# Exploring a minibinder's interface with an acetyltransferase

Our target is a GCN5-related N-acetyltransferase from Petrotoga.

Target sequence: MGKYFKKVVGEKCFLSPVNPDDFEKYTEWLNDPEISENMMVEDNIISLLKEKDILEKMAKGNDVFFAIVDLETEELIGNCGLHDINRINQSAVLGIFIGNREYLSKGYGTQAIKLLLNYGFNVLNLNNIMLEVFEYNKRAIRSYQKAGFKEIGRRRQAKFFKNNRYDIIFMDILREEFLEIKDGKGAIG

Starting binder: SEALREALEAFLRQAERSGFPAGPVLFLLKMFGLVSDEELIAFLEQQLERARESERERRAARGES

Every structure and effect I describe comes from computing and comparing predicted complexes, not from measurement.

## 1. E39R

When E39R is applied to the starting binder, our first reference, contact with the target should strengthen. Glu39, in the binder's third helix, only grazes the target's Phe23. Arginine lies against that ring and forms a salt bridge with the target's Glu24, so the likely benefit is a long side chain of complementary charge. This design becomes the reference.

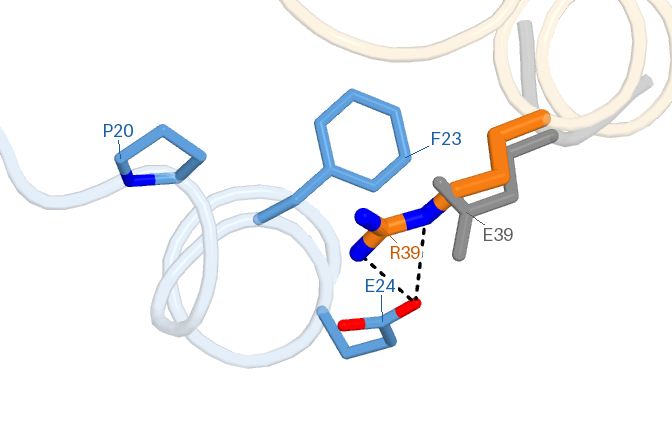
E39R, with the old side chain gray, the new one orange, and target residues Pro20, Phe23 and Glu24 blue. Each close-up shows one of several predicted models, with close polar atoms joined by dashes; a bond that most other predictions lack is treated as absent in the text.

## 2. R13M

If I had to sum up the predicted effect of R13M in a word, it'd be neutral. From the first helix, either side chain rests on the target's Leu49, suggesting that this contact needs no charge. Elsewhere, binder Leu8 leaves target Leu55, and binder Lys30 loses its salt bridge to target Asp63. The reference stays.

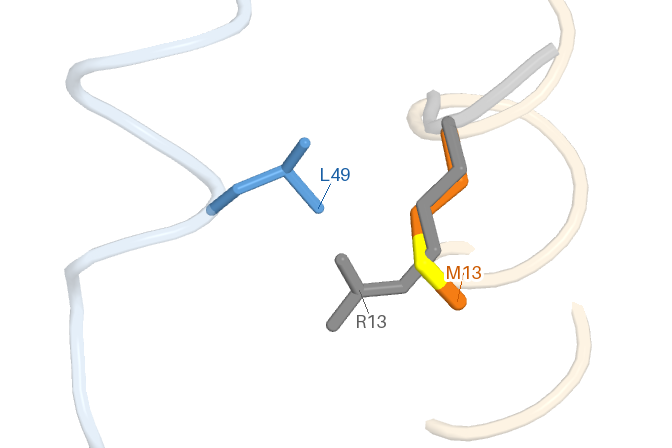
R13M beside the target's Leu49.

## 3. R5L/L26I

With R5L/L26I in place, the modelled binder appears to match the reference. Leucine at position 5 keeps contact with the target's Leu55 but gives up arginine's salt bridge to Glu56. In the second helix, isoleucine still meets the target's Leu48 and adds Met58. Gains and losses may cancel, or each may matter little. Neither change is kept.

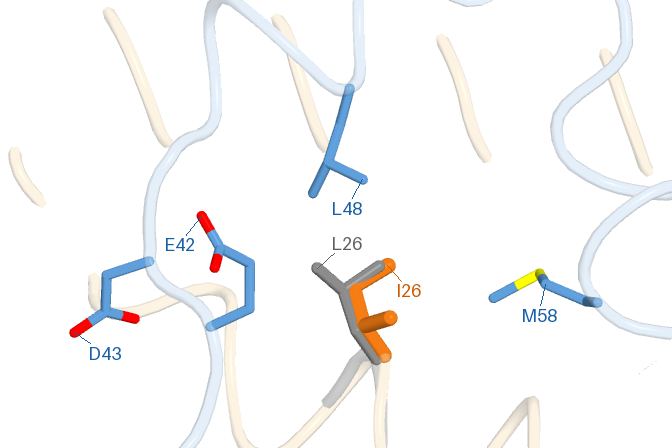
L26I with target residues Glu42, Asp43, Leu48 and Met58.

## 4. F27M

When we apply F27M, binding is predicted to strengthen. In the second helix, methionine meets the same target residues as phenylalanine: Met39, Val41, Phe65 and Phe97. Nearby packing even thins, with binder Pro24 leaving target Val41, so the contacts don't explain the gain. Perhaps a flexible chain fits this hydrophobic patch more comfortably than a rigid ring. Met27 carries forward.

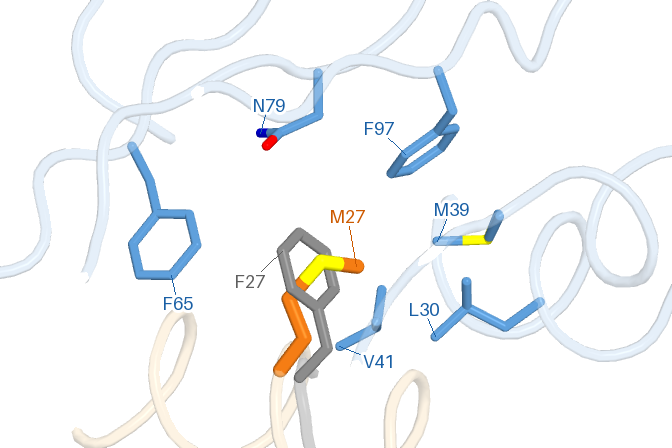
F27M among target residues including Met39, Val41, Phe65 and Phe97.

## 5. F43Y

In a word, the prediction for F43Y is neutral. Either ring, projecting from the third helix, lies against the target's Phe23 and Thr27, so the added hydroxyl seems to be tolerated. Binder Arg50 gains a hydrogen bond to the backbone of target Asn31, without evident benefit. We keep Phe43.

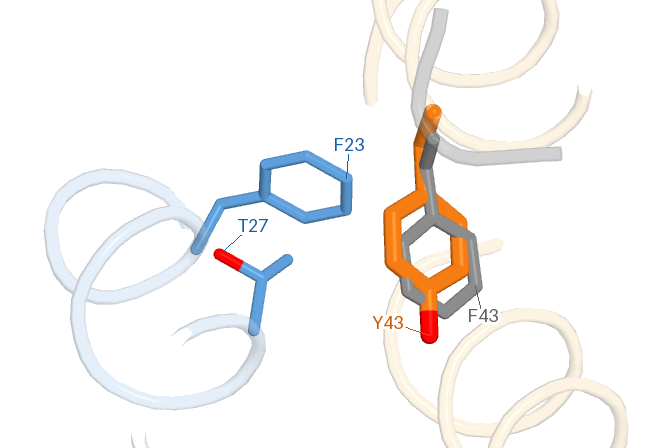
F43Y beside the target's Phe23 and Thr27.

## 6. F32I

With F32I in place, the binder is predicted to underperform the reference. Phe32, in the loop after the second helix, spans the target's Val18, Pro20, Phe23 and Tyr26. Isoleucine reaches only Phe23 and Tyr26, and binder Met27 also loses target Phe65. I infer that this patch calls for a broad side chain as well as a hydrophobic one. Phe32 stays.

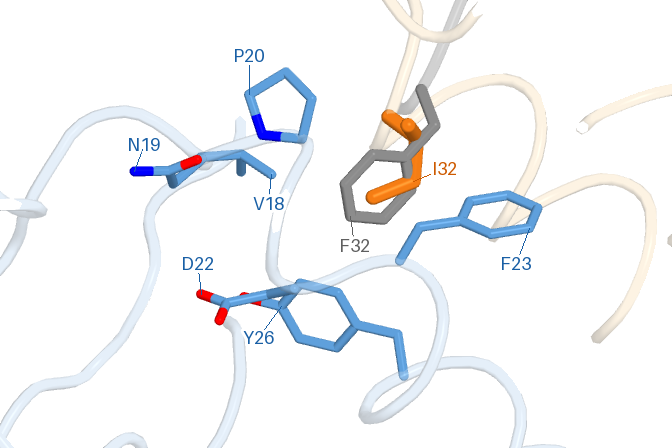
F32I with target residues including Val18, Pro20, Phe23 and Tyr26.

## 7. F43S

When F43S is applied, predicted binding weakens sharply. The binder can no longer be placed reliably, so I have no new contacts to describe. Serine is small and polar, and probably cannot cover the target's Phe23 and Thr27 as phenylalanine and tyrosine both do. The change is dropped.

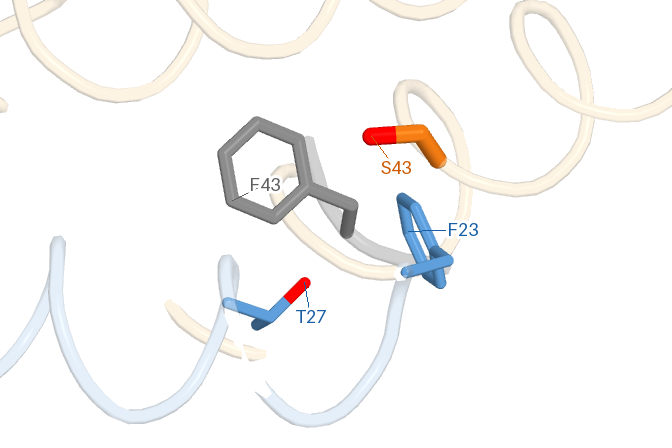
F43S with the target's Phe23 and Thr27.

## 8. L40K

If I had to sum up the prediction for L40K in a word, it'd be better. That is surprising, because Leu40, in the third helix, sits against the target's Phe23, while lysine hardly reaches it. The benefit may be indirect: binder Phe32 gains contact with target Asp22, and binder Arg39 hydrogen-bonds to the backbone of target Pro20. Although the binder's backbone loses its hydrogen bonds to target Asp43, this is our new reference.

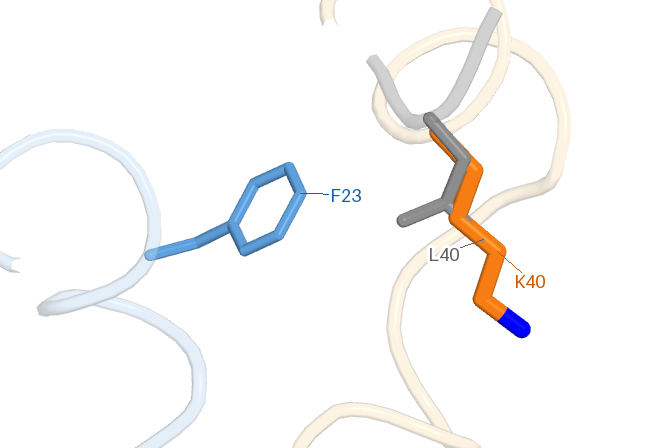
L40K near the target's Phe23.

## 9. R39E

With R39E in place, the modelled binder falls far short of the reference. Restoring glutamate removes the salt bridge to the target's Glu24, the hydrogen bond to its Pro20 and most of the contact with its Phe23. It also puts a negative charge near Glu24, which plausibly adds repulsion. A regained salt bridge from binder Lys30 to target Asp63 doesn't compensate, and Arg39 stays.

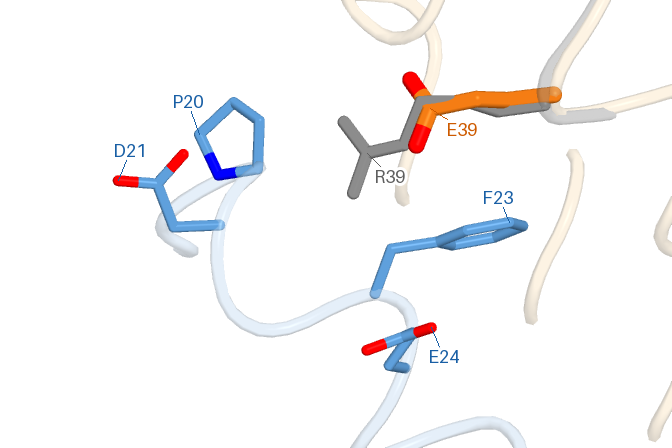
R39E with target residues Pro20, Asp21, Phe23 and Glu24.

## 10. A22L/Q46H

When A22L/Q46H is applied, contact with the target is expected to weaken greatly. In the second helix, leucine touches the target's Ile45 just as alanine does. In the third, glutamine skims the target's Thr27 and Asn31, and histidine only Asn31. The clearer losses lie elsewhere: binder Val25, Leu26 and Val35 leave target Leu30, Met58 and Phe23, respectively. Extra bulk at position 22 might shift the binder, but I can't separate the changes. Both are discarded.

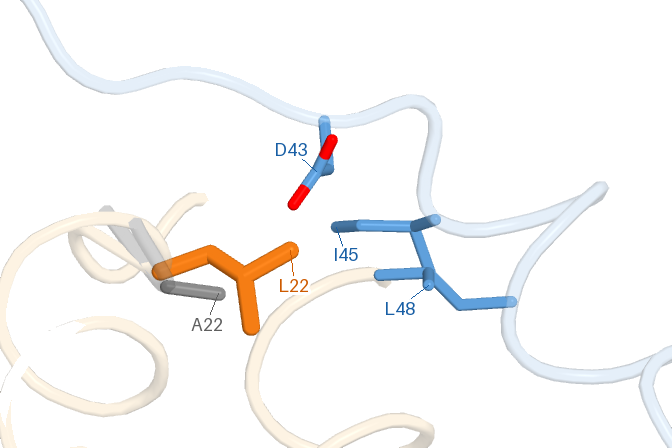
A22L with target residues Asp43, Ile45 and Leu48.

## 11. L4I/L12V

My short summary of the prediction for L4I/L12V is much worse. Both changes lie in the first helix. Ile4 largely loses leucine's contact with the target's Leu55, while Val12 still meets its Ile45 and Leu49. Binder Leu8, Arg13 and Leu26 also lose packing. Both new residues branch close to the backbone and favor helices less than leucine does, so either could unsettle this face. The reference stands.

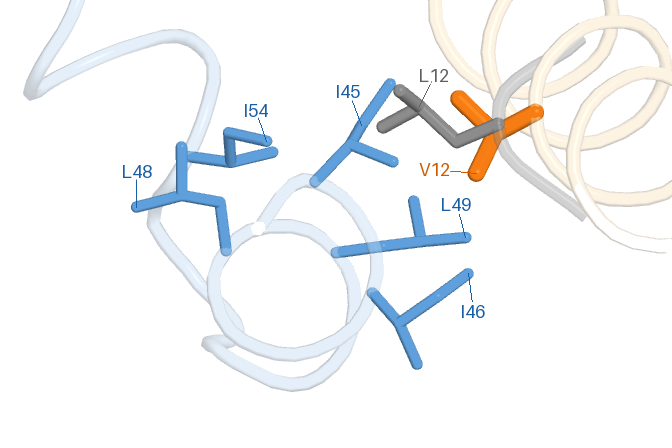
L12V among target residues including Ile45, Leu49 and Ile54.

## 12. E16A/L29A

With E16A/L29A in place, the binder is predicted to trail the reference by a wide margin. Beforehand, binder Glu16 rests on target Ile45, and binder Leu29 on target Met58. Afterwards, the complex is too uncertain to read. Alanine presumably lacks the reach for these contacts from the first and second helices, though either loss could dominate. Neither change carries forward.

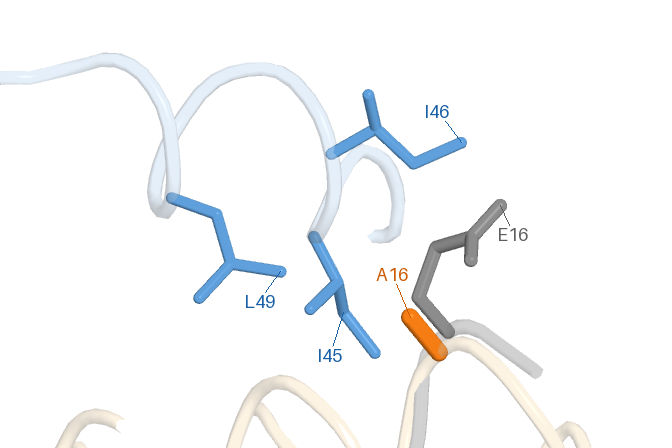
E16A with target residues Ile45, Ile46 and Leu49.

## 13. S1F

When we apply S1F, computed binding weakens. At the binder's amino terminus, serine and phenylalanine alike only brush the target's Leu55, so the large ring finds little to cover. Backbone hydrogen bonds to the target's Asp43 actually return, leaving the decline unexplained by the contacts. Ser1 stays.

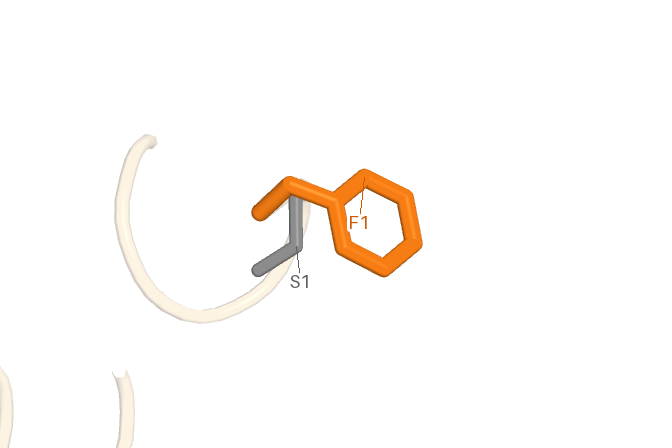
S1F, with no target residue near enough to draw.

## 14. E9M/L34D

Given one word for the predicted effect of E9M/L34D, I'd say better. In the first helix, Glu9 scarcely reaches the target's Leu49, whereas methionine settles against it, a natural hydrophobic pairing. In the loop, Leu34 has no consistent partner, and aspartate only grazes the target's Pro20. Binder Glu16 takes over from Arg13 on Leu49, and the backbone of binder Ala22 and Gly23 regains hydrogen bonds to target Asp43. Either change could be responsible, and both enter the reference.

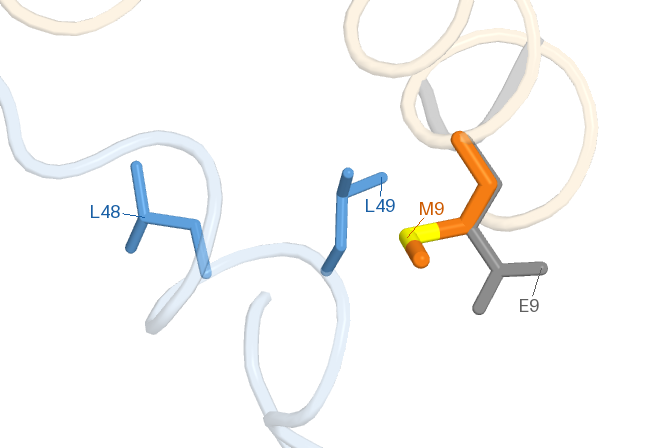
E9M beside the target's Leu48 and Leu49.

## 15. L28N/M31Y

With L28N/M31Y in place, the modelled binder appears to fall far below the reference. In the second helix, Leu28 lies against the target's Tyr26 and Leu30. Asparagine trades Tyr26 for the target's Phe23 and hydrogen-bonds to its Thr27. Tyrosine at position 31 keeps the target's Tyr26, Phe65 and Asn79, but exchanges Val18 for Phe97. Burying a polar amide or fitting a rigid ring may be costly here, but this design can't tell us which. Neither is kept.

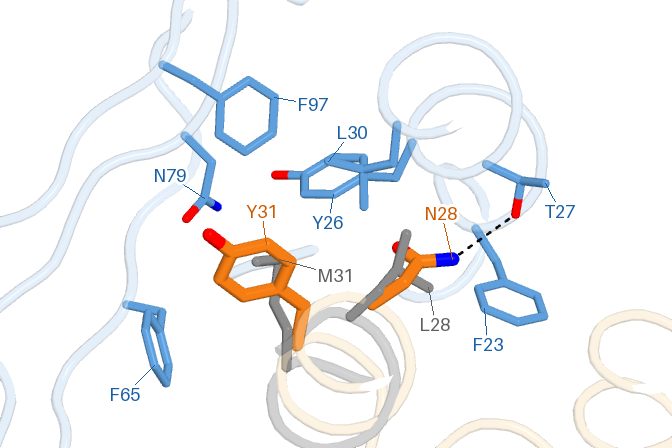
L28N/M31Y with target residues including Tyr26, Thr27, Leu30, Phe65 and Phe97.

## What this target asks of a binder

The best overall is design 14, which carries E9M/F27M/L34D/E39R/L40K. Its interface is confidently modelled, and it is predicted to bind far better than the start.

Its sequence: SEALREALMAFLRQAERSGFPAGPVLMLLKMFGDVSDERKIAFLEQQLERARESERERRAARGES

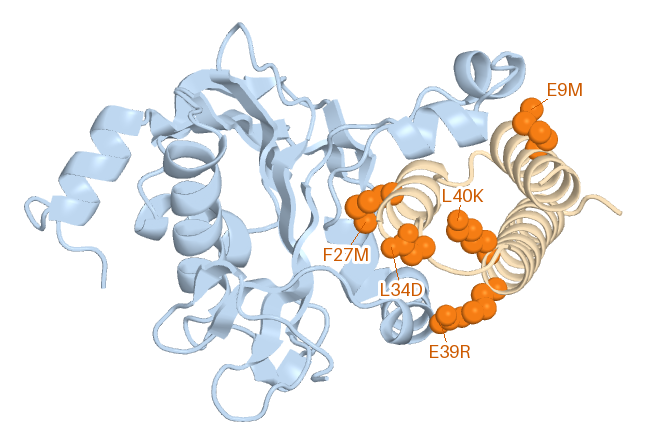
The final complex, with the target pale blue, the binder pale orange, and side chains that differ from the start as orange spheres.

The predictions favor a hydrophobic center, with the binder's Met27, Leu28 and Met31 against the target's Tyr26, Leu30, Val41 and Phe65. Around the target's Phe23, they favor aromatic rings at binder positions 32 and 43, plus arginine at 39 to pair with target Glu24. Lysine is preferred to leucine at 40, apparently indirectly.

Changes made in pairs give less certain advice. They support keeping the binder's Leu4, Leu12, Glu16 and Leu29, a small Ala22, and Met9 together with Asp34. The best design also has hydrogen bonds from its backbone to target Asp43, and from its Gln46, Gln47 and Arg50 to target Asn31.

Above all, the predictions argue against an acid at binder position 39 and against replacing the rings at 32 and 43 with smaller side chains. They also disfavor phenylalanine at the amino terminus, and a polar residue at 28 combined with a bulky ring at 31.